Q: Which surface does this minibinder cover on its target, a putative ribonuclease P 14 subunit from hard ticks?

Target: MANPKNNFHIVCRPQYVYMDASLNFEEPQEDIDASIFKFVIVQALKKLFGEVGASVTVDVLRFRESDLRAYLRVRSSNLVRLWSSLTLASSYNGKPCFFRIYKVKLLLQPF

Starting binder: DAVSIEELEEKILEDLGFPVNIVEKGGYLIIDVNIPESYLKKYGKSFEEMKKIITERIKKILEENNIEMLKVIN

Predicted structure:
């Protein structure tokens, strides 16, 4: 039986956050794998923030090839850099594209 | 090392022997711990003594999963 006197709460904060995002091309591209997906992200960071942006560690998790969607894990201190870089990205290798950002989460969840 | 709320709850359950509930609120995780009376009796500890022990055990699990413990609230 639950006893209210025996209850306490722990408040905690993950060091990493997870951004649910997809890469969308105006003209469908074939053979975009997780490595190319990450390369587009790194190039977007580098374009906005130079070598400081290129040094941001971004982990691509649960990459889904069918719609080029993944969770992007970054340290919470780099969330704004990543978010702004992806928002401003408009092409890859001369091909028009954009990122759609669905949600930012503290822990991974199913899509 | 990606962990879900369910996986974190499962790790804590495995370590403590009773379940906790974890919710995401306002950019934080809140772990709701309700110590069963039978648990206190089993170990012969007061609530405050067991709260300290459980807090340290949860802290280790959080650290293993890159989660910083900020505070403990009654």
């Amino acid at each position: 039986m639950a006893n209210p006197k025996n209850n306490f709460h722990i408040v905690c904060r993950p060091q990493y956050v997870y951004m649910d995002a997809s890469l969308n091309f105006e003209e469908p591209q074939e053979d975009i794998d997780a490595s190319i997906f990450k390369f587009v992200i790194v190039q977007a960071l580098k374009k906005l923030f130079g070598e400081v942006g290129a040094s941001v560690t971004v982990d691509v998790l649960r990459f889904r090839e069918s719609d080029l969607r993944a969770y992007l894990r970054v340290r919470s201190s780099n969330l704004v850099r990543l978010w702004s870089s992806l928002t401003l990205a408009s092409s890859y290798n001369g091909k028009p594209c954009f990122f759609r950002i669905y949600k930012v989460k503290l822990l991974l969840q199913p899509f | 090392d990606a962990v879900s709320i369910e996986e974190l709850e499962e790790k804590i359950l495995e370590d403590l022997g009773f379940p906790v509930n974890i919710v995401e609120k306002g950019g934080y995780l809140i772990i709701d711990v309700n110590i069963p009376e039978s648990y206190l009796k089993k170990y012969g500890k007061s609530f405050e003594e067991m709260k300290k022990i459980i807090t340290e055990r949860i802290k280790k699990i959080l650290e293993e999963n890159n989660i910083e413990m900020l505070k403990v609230i009654n």

A: Mainly the target strand from Asn7 to Pro14, which pairs with the binder's second and third strands, plus a loop carrying target Leu106 to Leu108. All structures and binding changes here are computed predictions, not laboratory measurements.

Q: Call the best binder so far the template. Does the first step, Val3Ile+Asn74Gln, qualify as an improvement?

A: It doesn't; predicted binding is flat. Ile3 loses valine's backbone hydrogen bond to target Leu108, and the terminal residue 74 only grazes the target either way.

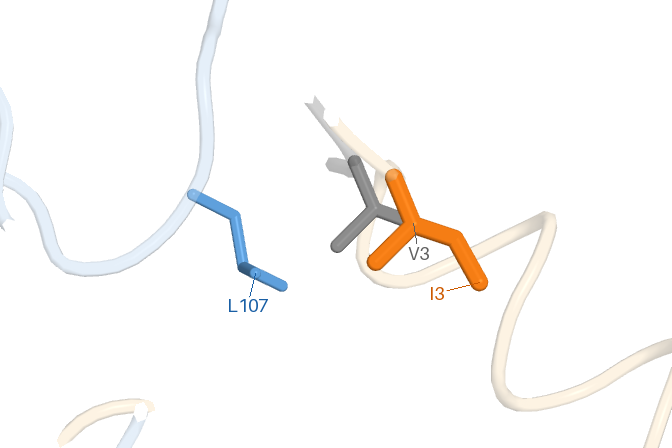
Val3Ile near target Leu107, with the old side chain gray, the new one orange and target residues blue. Each close-up shows one of several predicted models, with close polar atoms joined by dashes; only those that persist from model to model count as bonds in the text.

Q: Is the Ala2Phe+Asp32Tyr version a better binder than the template?

A: No, they are predicted to be on par. Phe2 adds target Leu61 to alanine's partners, Tyr18 and Leu108. Tyr32 still rests on target His9 but loses aspartate's hydrogen bonds to it and Asn7. Gain and loss may cancel.

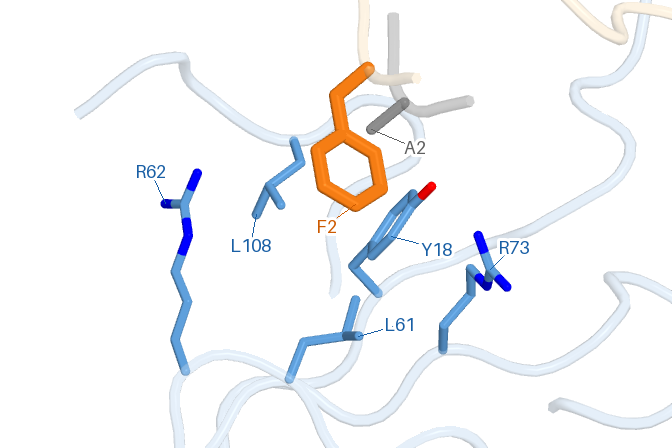
Ala2Phe with target Tyr18, Leu61 and Leu108.

Q: How would you rate Thr55Val+Leu70Gly?

A: Most likely neutral for predicted binding. Helix residue Val55 settles against target Phe8. Gly70 gives up packing on target Val11, Cys12 and Arg13 but retains the backbone bond to Val11, which may matter more.

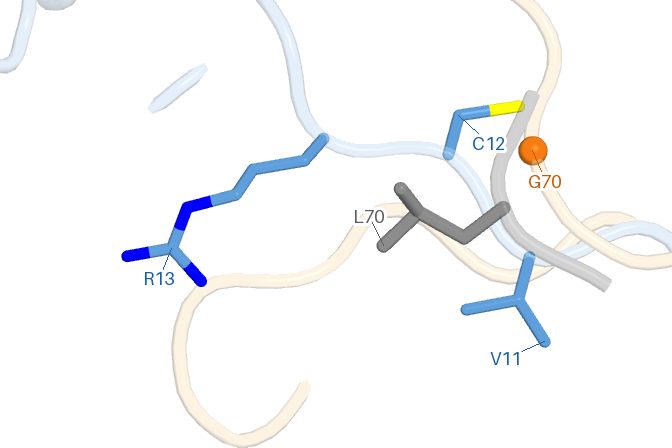
Leu70Gly beside target Val11, Cys12 and Arg13.

Q: Describe the change in predicted affinity from Gly27Gln+Phe47Tyr.

A: It holds steady. Loop residue 27 remains peripheral. Helix residue Tyr47 exchanges packing on target Asn7 and Phe8 for a hydrogen bond to Asn7's backbone.

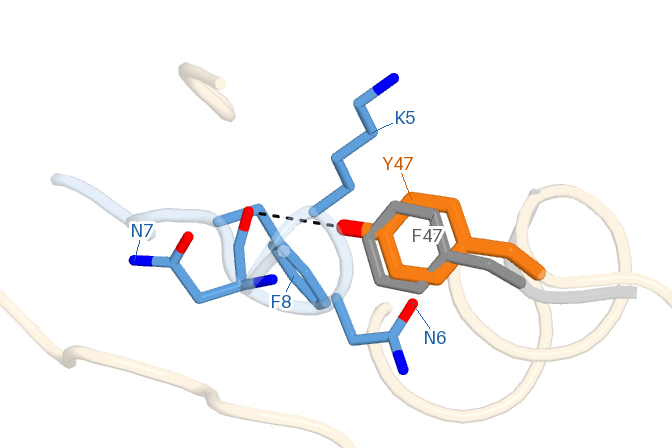
Phe47Tyr with target Asn6, Asn7 and Phe8.

Q: Does Tyr43Lys+Asn66Asp bring stronger binding?

A: No; modelled binding matches the template. Residue 43 has no lasting target contact. Asp66, shaped like asparagine, preserves the backbone bond to target Gln15 and packing on Gln15 and Tyr16.

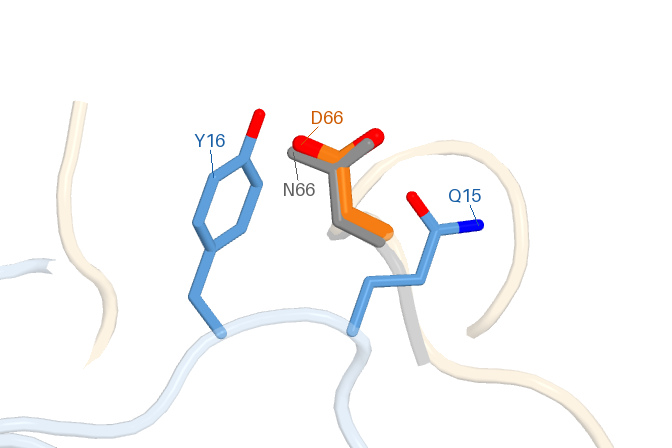
Asn66Asp beside target Gln15 and Tyr16.

Q: Does Asn34Asp+Leu70Lys make the cut?

A: No, predicted binding stays level. Asp34 shifts from target Ala2 to hydrogen bond with Asn7. Lys70 keeps leucine's contacts, probably through its hydrocarbon stem, while binder Glu68 loses its salt bridge to target Arg13.

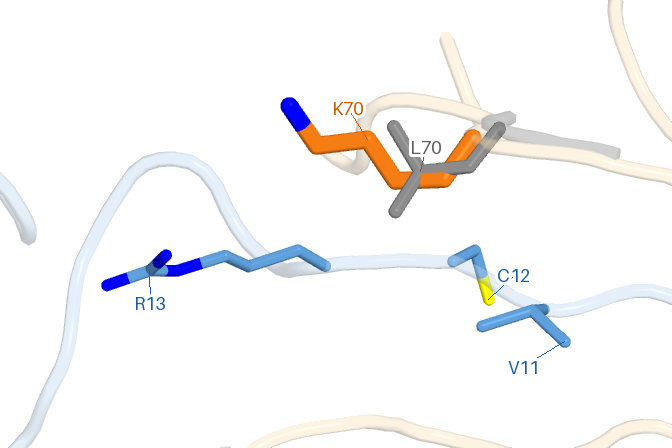
Leu70Lys with target Val11, Cys12 and Arg13.

Q: Is Asp1Lys+Glu37Tyr the better binder?

A: They are expected to bind about equally. Lys1 loses a faint contact with target Arg73, and helix residue Tyr37 loses glutamate's hydrogen bond to target Asn6. Neither seems essential.

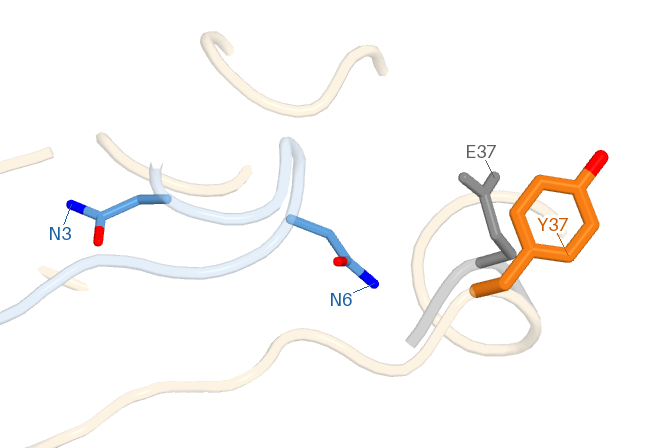
Glu37Tyr near target Asn3 and Asn6.

Q: Rate Tyr28Glu+Tyr43Lys.

A: Probably neutral, by prediction. Strand residue Glu28 keeps touching target Val11 and adds a salt bridge to Arg13; residue 43 stays clear. Water may compete with that charge pair, limiting its value.

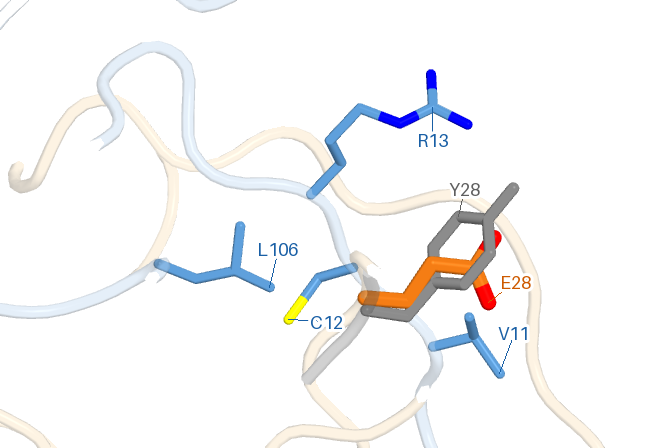
Tyr28Glu with target Val11 and Arg13.

Q: What happens to predicted affinity with Ala2Pro+Ile5Lys?

A: It rises sharply, and this becomes the template. Pro2 adds target Leu61 to Tyr18 and Leu108. Lys5, on the first helix, touches target Leu107 as isoleucine did, and binder Glu24 gains target Lys105. Proline might stiffen the loop, but Phe2 also reached Leu61 without benefit, so the contacts don't explain a gain this large.

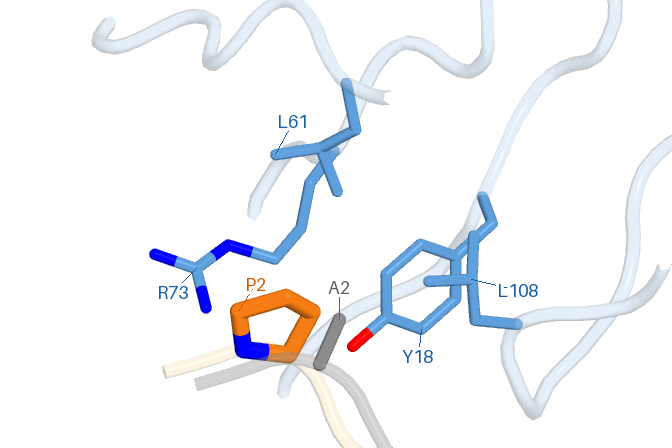
Ala2Pro with target Tyr18, Leu61 and Leu108.

Q: Does Leu29Met+Phe47Tyr strengthen binding?

A: No, predicted binding weakens. Strand residue Met29 keeps target Cys12 and Leu107 but loses Pro14 and Leu106. Tyr47 again lets go of target Phe8. Since Tyr47 was tolerated earlier, the flexible, unbranched methionine is the likelier cause, though it isn't isolated.

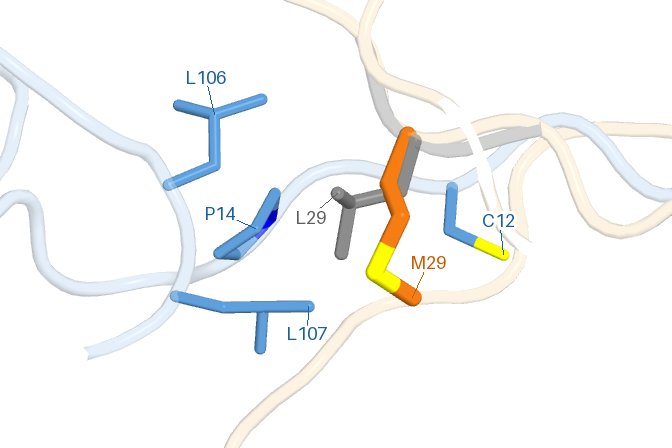
Leu29Met among target Cys12, Pro14, Leu106 and Leu107.

Q: Does Ile22Val+Glu68Asp qualify as an improvement?

A: It does; predicted binding goes up, and both mutations join the template. Strand residue 22 still only brushes target Leu107. The shorter Asp68 trades the salt bridge with target Arg13 for a hydrogen bond to Gln15. Binder Val3 gains a backbone hydrogen bond to target Tyr18 and packs on Leu107, which binder Lys5 leaves. Either mutation could be responsible.

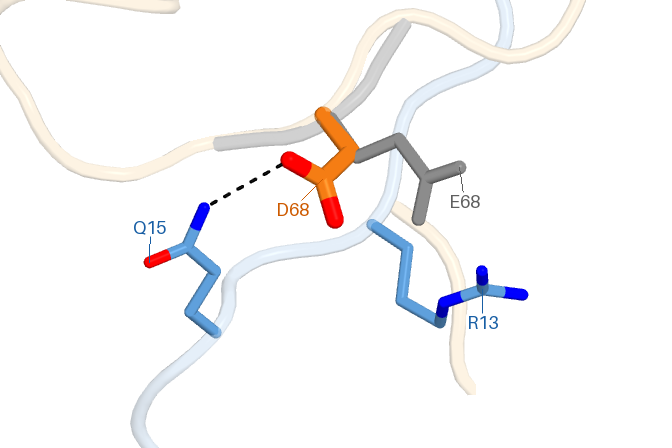
Glu68Asp with target Arg13 and Gln15.

Q: Does Lys51Met+Ile73Met outperform the template?

A: No, the prediction puts them level. Met51 lies against target Phe8 as lysine did, and Met73 keeps the backbone bond to target His9, which needs no particular side chain.

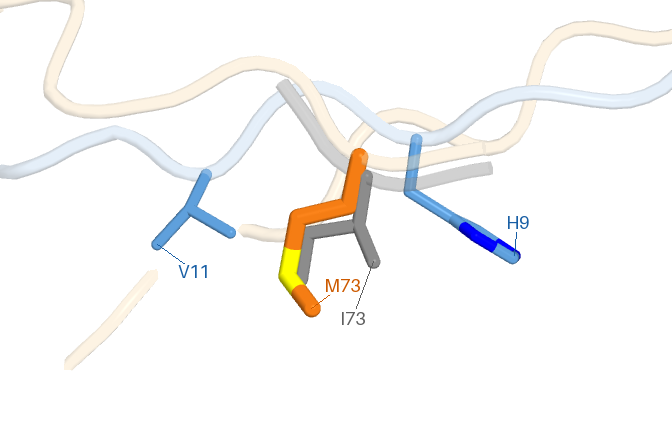
Ile73Met near target His9 and Val11.

Q: Your rating for Asp68Leu+Met69Pro?

A: Most likely harmful to predicted binding. Leu68 packs on target Arg13 but forfeits the Gln15 hydrogen bond. Pro69 loses methionine's packing on target Ile10 and, lacking an amide hydrogen, may distort the third strand. Binder Val3 also loses target Tyr18 and Leu107.

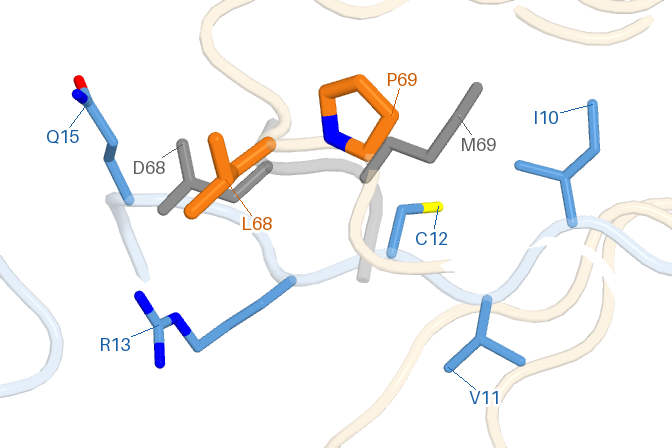
Asp68Leu+Met69Pro along target Ile10 to Arg13, with Gln15.

Q: How does predicted affinity respond to Pro2Ala+Leu29Ile?

A: It barely moves. Ala2 trades target Leu61 for Tyr18. Ile29 loses packing on target Cys12 but, unlike methionine, retains Pro14 and Leu106. Proline thus looks dispensable here, hinting that Lys5 contributed to the earlier jump.

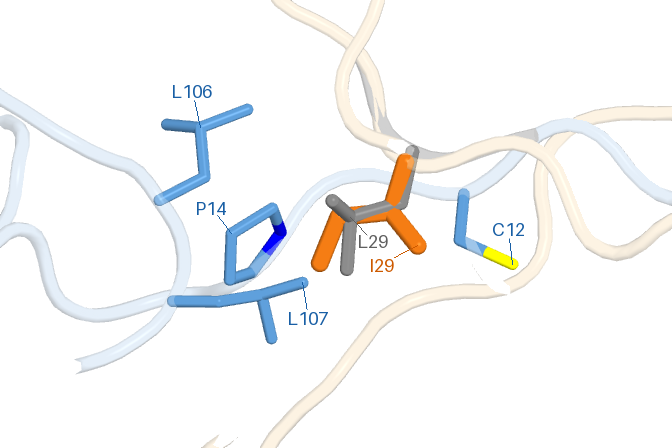
Leu29Ile among target Cys12, Pro14, Leu106 and Leu107.

Q: Does Val3Ile+Asp15Glu give tighter binding?

A: No, modelled binding weakens. Ile3 keeps the backbone bond to target Leu108 but loses Tyr18 and Leu107; helix residue 15 has no steady target contact. Ile3 may have been harmless earlier because those contacts had not yet formed, though Glu15 could act indirectly.

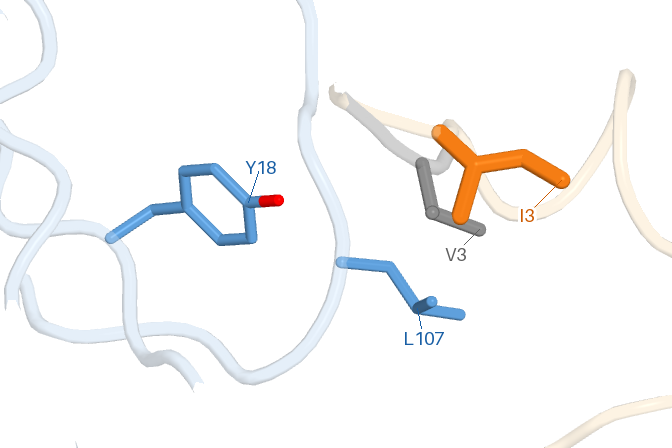
Val3Ile with target Tyr18 and Leu107.

Q: Does Asp32His+Asn74Asp earn a place?

A: No; predicted binding is essentially unchanged. His32 hydrogen bonds to target His9 instead of Asn7, and binder Asn34 picks up Asn7, perhaps compensating. Residue 74 stays marginal.

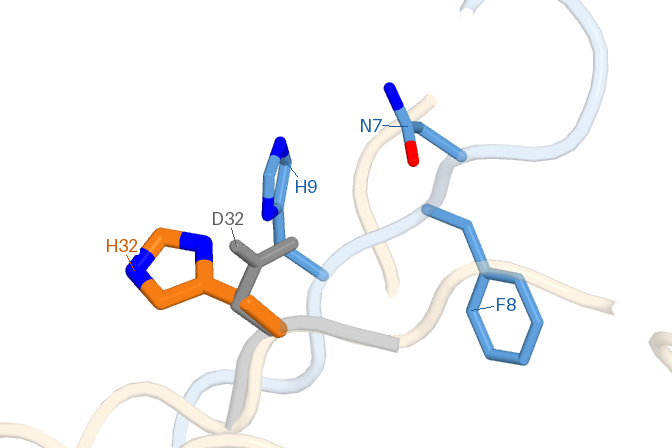
Asp32His with target Asn7, Phe8 and His9.

Q: Is the Tyr28Ser+Ile35Pro version better?

A: No, their predicted binding is similar. Ser28 gives up packing on target Val11, and loop residue Pro35 loses backbone bonds to target Asn6 and packing on Phe8. New contacts from binder Glu37 to target Met1 and Asn3 may offset this.

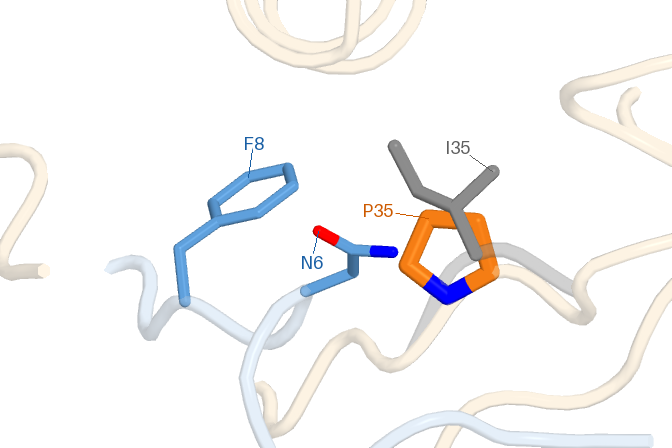
Ile35Pro near target Asn6 and Phe8.

Q: Which design is best overall?

A: The one carrying Ala2Pro+Ile5Lys+Ile22Val+Glu68Asp. It is predicted to bind far better than the start, with a confidently modelled interface.

Final binder: DPVSKEELEEKILEDLGFPVNVVEKGGYLIIDVNIPESYLKKYGKSFEEMKKIITERIKKILEENNIDMLKVIN

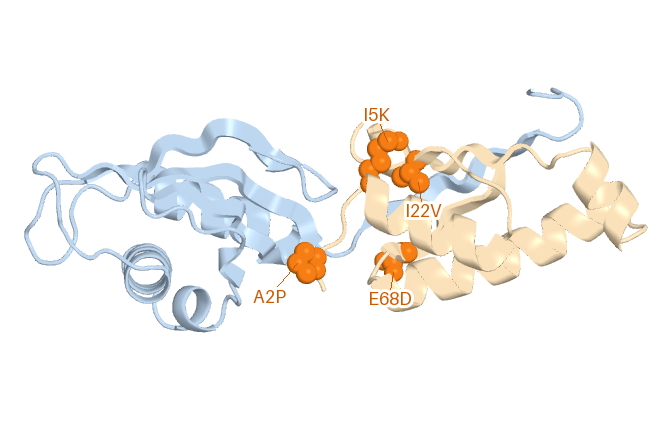
The final complex, target pale blue and binder pale orange, with changed side chains as orange spheres.

Q: What does this target want from a binder?

A: The predictions favor backbone pairing on both sides of the target strand, through binder residues 29 to 35 and 66 to 73. Nonpolar side chains cover it: binder Val33, Phe47, Ile54 and Val72 on target Phe8, Ile58 and Met69 on Ile10, and Leu62 and Ile67 on Cys12. Most of these were never varied.

They also favor leucine or isoleucine at binder position 29, reaching target Pro14 and Leu106, and valine at 3, beside target Tyr18 and Leu107. Pro2 with Lys5, and Val22 with an Asp68 that bonds to target Gln15, are supported only as pairs. Binder positions 28, 32 and 70 tolerate varied side chains, and a salt bridge to target Arg13 appears optional.

The predictions argue against methionine at 29, leucine at 68 with proline at 69, and isoleucine at 3 once that loop engages target Tyr18, though each setback involved two mutations.